The target is the co-chaperonin GroES, and the binder is a nanobody whose residues are numbered sequentially along its chain.

Target sequence: MSFKPLHDRIAIKPIENEEKTKGGIIIPDTAKEKPMQGEIVAVGNGVLNKNGEIYPLELKVGDKVLYGKWAGTEIEIKGEKLIVMKESDVFGIIN

Starting nanobody: DVQLQASGGGSVQAGGSLRLSCVASQNISTFYLMGWYRQVPGSQRERVALITIVGIDYAGSVEGRFTISRDNAKNSIYLQMNNLKPEDSAVYYCRARNDWDYWGQGTQVTVSS

Predicted complex (target, then binder):
């Protein structure tokens, strides 16, 4: 089964066993809600601009990202949990 | 614990073709993302072509010219590169991702005009 997010949506595979990434992201002790990490496995084609042109997403397949715990909607494909959300729900790209 | 061995690079004239191979030391069906990146000295490594659990993704600059494929029986992925251009010259790295992020050593592709 394949899956292609529409418009400005992306699909993320959560990274569940890494509180410390190779990038060394520091989460403040005062945070009430820990951000999540994931790998982008699909991206939409983008949104139409006012000229009718598709404006592609900045996020790319293969990017590791930081996102909010409650962001998006969970789906399951081939026994793997994925989360679908809009690009704007992603906090940033981790290198 | 997982090793990726990339091969198939070389020198070719513009318009030519090359086929890259990446052999994994374990069953590749356990990776939810595999594929190829490339890097020119002085630049950031860039995505070329990726196979994920939901589909295949190509960078715009290579779409229609490059084809990624997978052979689970040989624990290998391939990149067929057709109609090569000088701007395709780079070190090509294979990548495989599960809970851990694995990278191969790379193979040089040089395209002369």
């Amino acid at each position: 089964m394949s899956f292609k997010p529409l418009h400005d949506r992306i699909a993320i595979k959560p990274i569940e066993n890494e509180e410390k990434t190779k990038g060394g992201i520091i989460i403040p002790d005062t945070a009430k809600e820990k951000p999540m990490q994931g790998e982008i496995v699909a991206v939409g084609n983008g949104v139409l601009n006012k000229n009718g042109e598709i404006y592609p997403l900045e996020l790319k397949v293969g990017d590791k990202v930081l996102y909010g715990k409650w962001a998006g909607t969970e789906i399951e494909i081939k026994g793997e949990k994925l989360i679908v959300m809009k690009e704007s729900d992603v906090f940033g790209i981790i290198n | 614990d997982v090793q990726l061995q990339a091969s198939g690079g070389g020198s070719v004239q513009a318009g030519g073709s090359l086929r890259l191979s990446c052999v994994a030391s374990q069953n590749i069906s356990t990776f939810y993302l595999m594929g190829w990146y490339r890097q020119v000295p002085g630049s950031q490594r860039e995505r070329v072509a990726l196979i994920t659990i939901v589909g295949i993704d190509y960078a715009g600059s290579v779409e229609g010219r490059f084809t990624i494929s997978r052979d689970n029986a040989k624990n290998s992925i391939y990149l067929q590169m057709n109609n090569l251009k000088p701007e395709d010259s780079a070190v090509y790295y294979c990548r495989a991702r599960n809970d851990w992020d694995y990278w191969g050593q790379g193979t040089q592709v040089t395209v002369s005009s």

All structures and binding effects here are computed, and only experiments could confirm them.

The nanobody starts against a group of target strands and nearby loops. Its CDR2 meets a largely hydrophobic patch that includes the target's Phe3, Val41, Val61, Ile77 and Leu82. Its CDR1 and CDR3 converge on the target's Glu39, while framework Arg47 lies against the target's similarly charged Lys60.

What happens when the first trial makes Val54Ile, Asp57Thr and Asp99Glu? In CDR2, Val54 rests on the target's Phe3, Val41 and Ile77, with a hydrogen bond between its backbone and that of Phe3, and Asp57 touches the target's Val61. In CDR3, Asp99 grazes the target's Asn17 and Glu18. The combination is predicted to be severely damaging. No reliable binding position emerges, so there are no new contacts to explain why such modest changes cost so much.

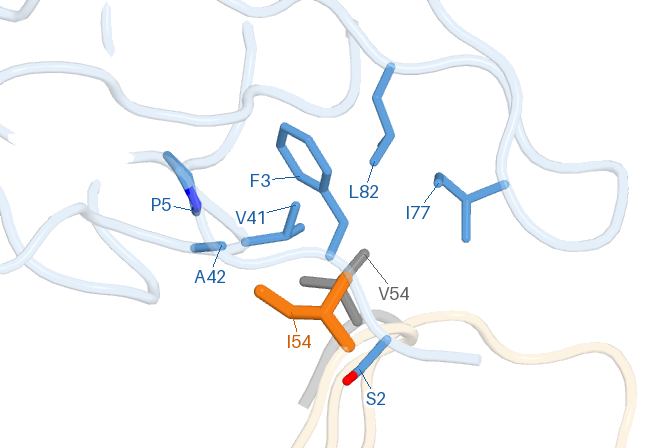
Val54Ile near the target's Phe3, Val41 and Ile77, with the old side chain gray, the new one orange and target residues blue. Dashes in these pictures mark polar contacts in a single prediction; only those that persist from model to model count as bonds in the text.

How do Tyr32Phe, Thr52Gly and Ile53Gln fare? Tyr32 in CDR1 lies against the target's Lys13, Glu39 and Val41. In CDR2, Thr52 touches the target's Val41 and hydrogen-bonds to its backbone, while Ile53 meets the target's Glu80 and Leu82. This trial is expected to reduce affinity sharply, and its placement is uncertain. Glycine removes the threonine side chain and glutamine puts a polar group beside a leucine, either of which might contribute.

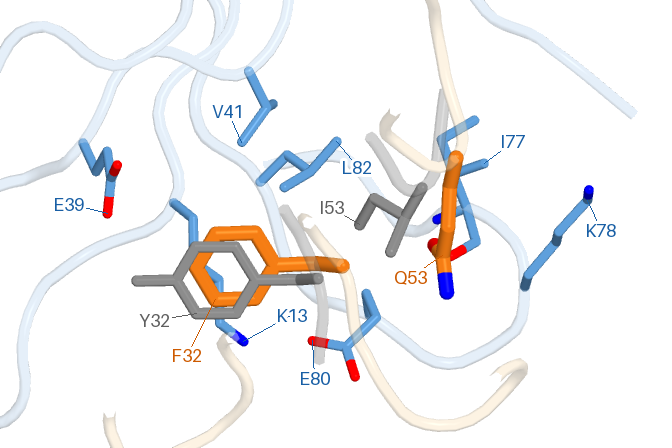
Tyr32Phe and Ile53Gln with the target's Lys13, Glu39, Glu80 and Leu82.

What about Thr52Tyr, Asp57Pro and Arg97Thr? Thr52 and Asp57 contact the target's Val41 and Val61, respectively. Arg97 in CDR3 forms salt bridges with the target's Glu18 and Glu39, but also approaches its positive Lys64. The prediction is heavily damaging, with no dependable complex. A tyrosine ring may not fit where threonine sits, and proline may distort CDR2.

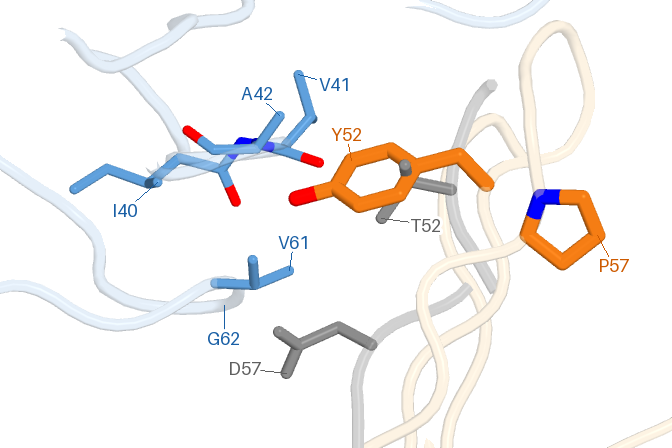
Thr52Tyr and Asp57Pro laid onto the earlier pose, by the target's Val41 and Val61.

Where do Tyr32Ile, Asp57Pro and Arg95Phe lead? Tyr32 covers the target's Lys13, Glu39 and Val41, and Asp57 its Val61. Arg95 in CDR3 makes a salt bridge with the target's Glu39 and a hydrogen bond to the backbone of its Gly62. Affinity is expected to fall steeply, and the binding position is unresolved. Phenylalanine can make neither of arginine's polar bonds, which is one plausible cause.

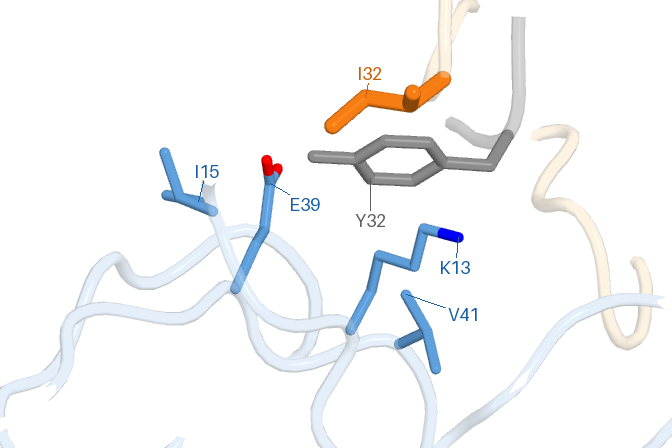
Tyr32Ile beside the target's Lys13, Glu39 and Val41.

What follows from Leu33Ser, Val54Gly and Arg97Leu? Leu33 in CDR1 leans on the target's Glu39, Val54 sits in the patch around its Phe3, and Arg97 pairs with its Glu18 and Glu39. Together they are predicted to be very damaging, leaving no credible docked structure. Serine and glycine both strip away nonpolar surface, so lost packing may be involved.

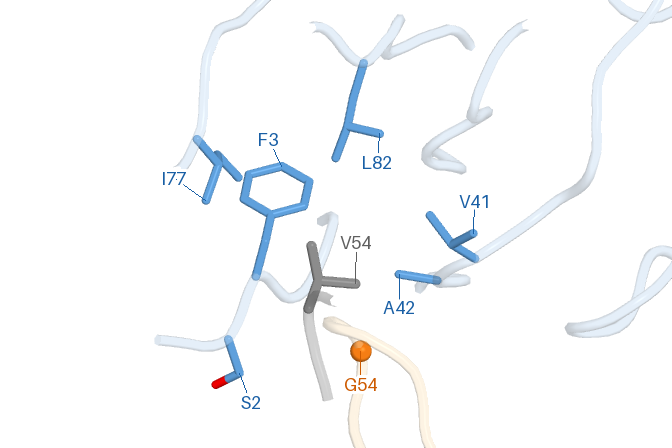
Val54Gly among the target's Phe3, Val41, Ile77 and Leu82.

How does the interface respond to Tyr32Asp, Val54Ser and Asp101Pro? Tyr32 and Val54 both touch the target's Val41, and Tyr32 also its Glu39, whereas Asp101 in CDR3 has no lasting partner. The trial is expected to reduce affinity greatly, and the nanobody cannot be placed with confidence. Aspartate could repel the target's Glu39, and serine probably suits a hydrophobic patch poorly.

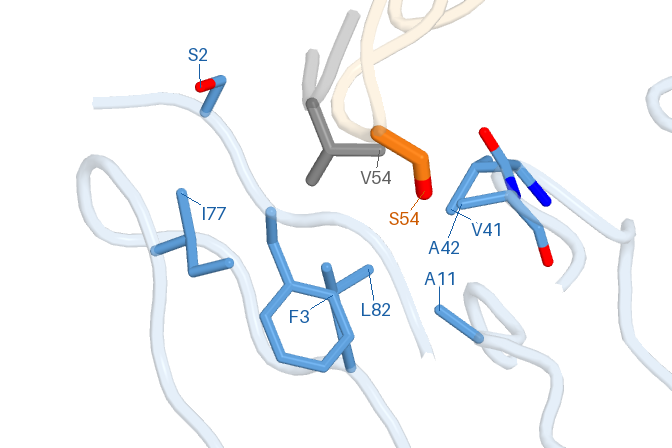
Val54Ser laid onto the earlier pose, near the target's Phe3, Val41 and Ile77.

What do Asp57Glu, Arg97Gly and Asp101Tyr bring? Asp57 meets the target's Val61, Arg97 bridges its Glu18 and Glu39, and Asp101 makes no consistent contact. The result is predicted to be highly damaging. Glycine might loosen CDR3, but without a trustworthy complex the cause remains open.

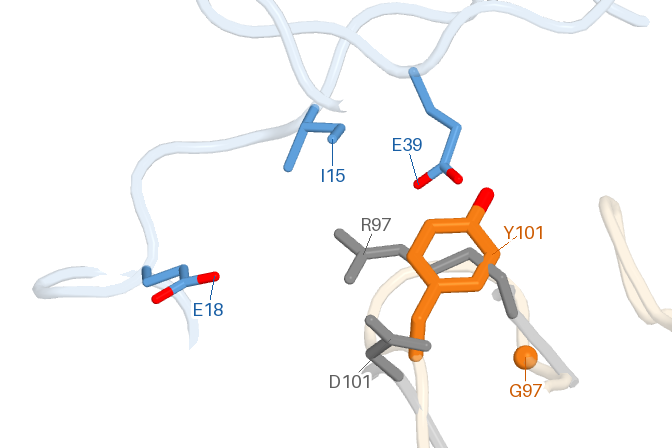
Arg97Gly and Asp101Tyr with the target's Ile15, Glu18 and Glu39.

And Leu50Ile, Thr52His and Asp99Asn? Leu50 in CDR2 rests on the target's Val61, Thr52 bonds to the backbone of its Val41, and Asp99 brushes its Asn17 and Glu18. A large reduction in affinity is expected, with no settled binding position. Histidine may be too bulky so close to the target's backbone.

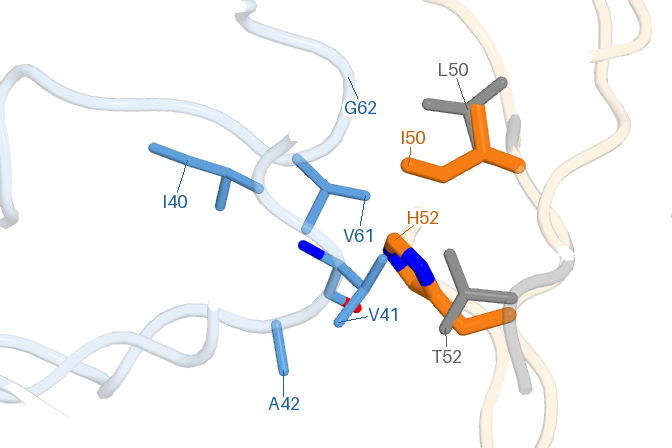
Thr52His and Leu50Ile laid onto the earlier pose, beside the target's Val41 and Val61.

What comes of Thr52Ile, Ile53Tyr, Arg95His and Asp99Asn? Thr52 engages the target's Val41, Ile53 its Glu80 and Leu82, and Arg95 its Glu39 and Gly62, while Asp99 skims its Asn17 and Glu18. This set is predicted to be severely damaging and gives no convincing complex. Isoleucine lacks threonine's hydroxyl, and histidine is shorter than arginine and usually uncharged, so polar bonds may be lost at both sites.

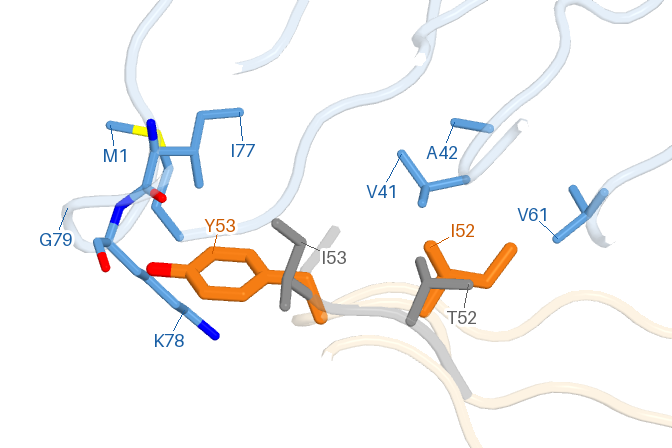
Ile53Tyr and Thr52Ile laid onto the earlier pose, near the target's Val41, Ile77 and Lys78.

How do Leu33Tyr, Leu50Ile and Val54Ala play out? The two leucines touch the target's Glu39 and Val61, respectively, and Val54 its Phe3, Val41 and Ile77. The mutations are expected to reduce affinity markedly, with placement left in doubt. Tyrosine might crowd its neighbors, while alanine may leave a gap.

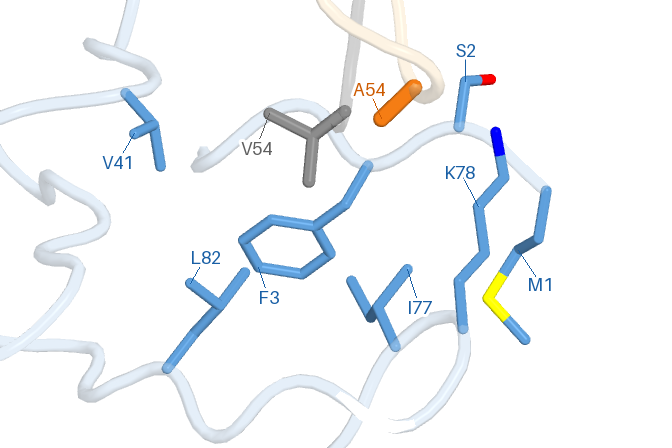
Val54Ala laid onto the earlier pose, facing the target's Phe3, Val41 and Ile77.

What is the effect of Leu33Val, Leu50His and Asp101Arg? Leu33 lies on the target's Glu39 and Leu50 on its Val61, while Asp101 has no regular contact. The variant is predicted to be strongly damaging and has no reliable pose. Valine's shorter reach or histidine's polarity could spoil the leucines' packing.

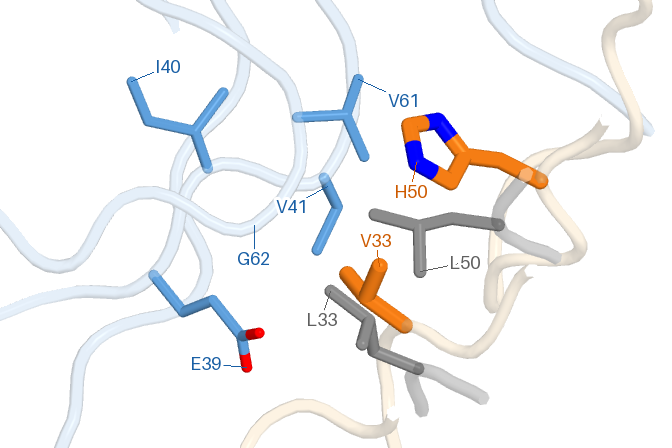
Leu33Val and Leu50His by the target's Glu39 and Val61.

Where do Tyr32Lys, Leu33Ile, Ile53Leu and Arg95Tyr take the design? Tyr32, Leu33 and Arg95 all contact the target's Glu39, and Ile53 meets its Glu80 and Leu82. Expected affinity drops a long way, and no clear binding position is found. Lysine adds a positive charge, but perhaps not where it could replace the salt bridge from position 95.

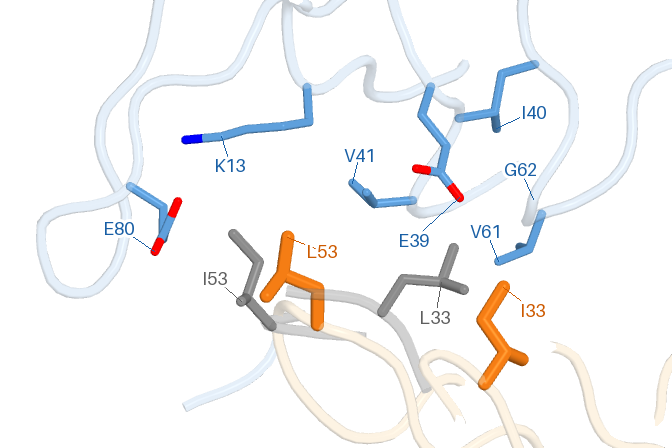
Ile53Leu and Leu33Ile with the target's Glu39, Val41 and Glu80.

What happens with Leu33Tyr, Leu50Asn, Arg95Gly and Arg97Trp? The leucines sit against the target's Glu39 and Val61, and both arginines form salt bridges with its Glu39. The trial is predicted to be deeply damaging, with no dependable structure. Leaving that glutamate without either positive partner is a possible reason.

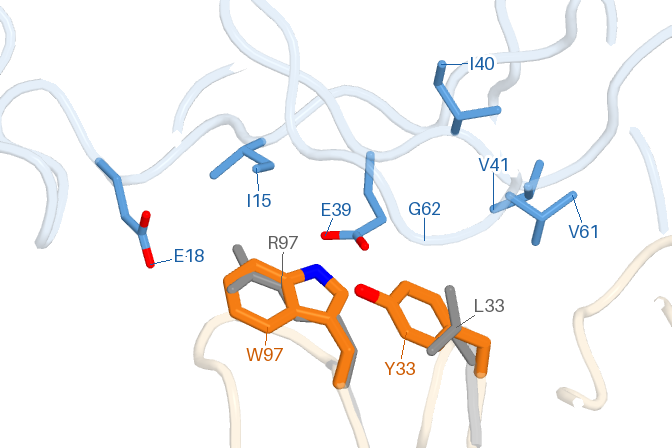
Arg97Trp and Leu33Tyr laid onto the earlier pose, near the target's Glu18 and Glu39.

What do Ile53Met, Val54Leu and Arg97Ser do? Ile53 touches the target's Glu80 and Leu82, Val54 packs on its Phe3, Val41 and Ile77 and bonds to the Phe3 backbone, and Arg97 pairs with its Glu18 and Glu39. These mutations are expected to enhance affinity, and all three are carried forward as the best design so far.

Met53 keeps the old contacts and adds a backbone hydrogen bond to the target's Lys78. Leu54 loses the bond to Phe3 but extends its packing to the target's Ala42 and Leu82. Ser97 trades the salt bridges for a hydrogen bond to the target's Glu39 and avoids the like charge of its Lys64. Elsewhere, Tyr32 slips off the target's Glu39 and Val41, Arg95 nears its Lys64, and Asp101 settles against that lysine, close to the similarly charged Glu39. Fuller hydrophobic packing may explain the gain, though no mutation is tested alone.

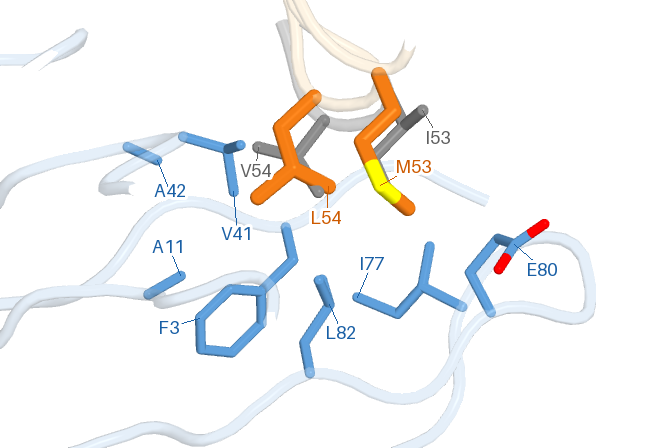
Val54Leu and Ile53Met among the target's Phe3, Val41, Ala42, Ile77, Glu80 and Leu82.

How does this design take Tyr32Phe, Leu54Val and Asp99Ser? Tyr32 now touches the target's Lys13 and Glu80, Leu54 spans the patch from its Phe3 to its Leu82, and Asp99 rests on its Asn17. The combination is predicted to be tolerated, with little change, and the best design so far stands. Phe32 keeps both contacts, Ser99 only grazes the target's Ile15 and Asn17, and Asp101 no longer approaches its Glu39. Val54 gives up the target's Ala42 and Leu82 but regains the backbone bond to its Phe3. These effects may offset one another, and they suggest that leucine alone does not account for the previous gain.

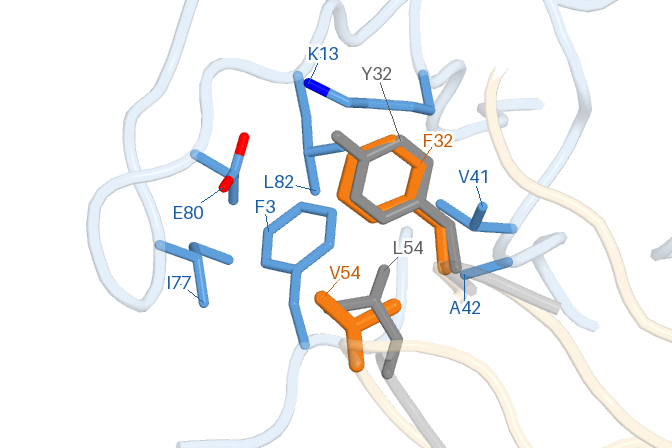
Leu54Val and Tyr32Phe with the target's Phe3, Lys13, Val41 and Glu80.

What results from Arg95Lys, Asp99Ser, Trp100Gly and Asp101Ser, all in CDR3? Arg95 bonds to the target's Glu39 and Gly62 but lies near its Lys64, and Asp99 and Trp100 touch its Asn17. Asp101 forms a salt bridge with the target's Lys64 while sitting close to its Glu39. The trial is predicted to be advantageous, and all four mutations are kept.

Lys95 preserves both bonds without the close approach to the target's Lys64. Ser99 and Gly100 make no steady contacts, and Ser101 merely brushes that lysine. Tyr32 returns to the target's Glu39 and Val41, adding a hydrogen bond to the glutamate. Relieving two like-charge encounters and restoring the tyrosine's packing may outweigh the lost contacts, although the credit cannot be divided.

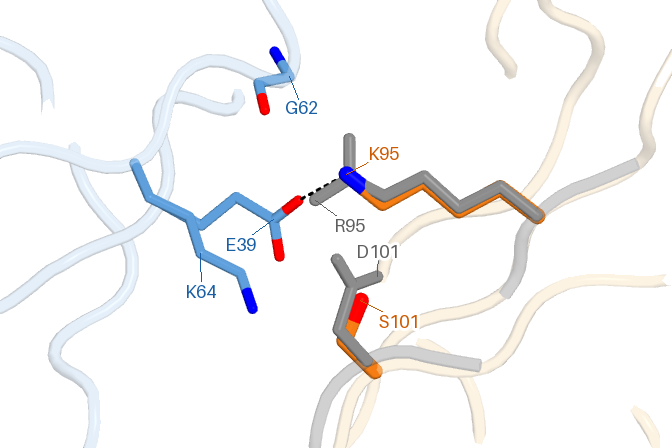
Arg95Lys and Asp101Ser near the target's Glu39, Gly62 and Lys64.

The best design overall therefore carries Ile53Met, Val54Leu, Arg95Lys, Arg97Ser, Asp99Ser, Trp100Gly and Asp101Ser. Its interface is modelled with confidence, and it is expected to bind far better than the start.

Final nanobody: DVQLQASGGGSVQAGGSLRLSCVASQNISTFYLMGWYRQVPGSQRERVALITMLGIDYAGSVEGRFTISRDNAKNSIYLQMNNLKPEDSAVYYCKASNSGSYWGQGTQVTVSS

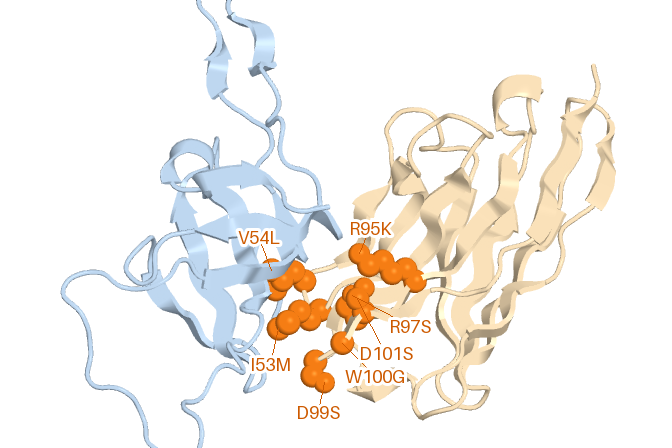
The final complex, with the target pale blue, the binder pale orange and side chains that differ from the start as orange spheres.

What does this target want from a binder? The predictions favor hydrophobic CDR2 side chains over the target's Phe3, Val41, Ile77 and Leu82, with methionine at binder position 53 and leucine or valine at 54. Around the target's Glu39, they favor a long, positive side chain at 95 that also reaches the Gly62 backbone, serine at 97, and an aromatic ring at 32, where tyrosine can add a hydrogen bond. Small, neutral residues suit positions 99 to 101, which need little target contact.

The predictions also favor keeping the binder's Leu33, Leu50, Thr52 and Asp57, since every variant that replaces one fares badly, though always alongside other mutations. With the same caution, they argue against shrinking position 54, removing the charge at 95, or crowding like charges against the target's Glu39 and Lys64.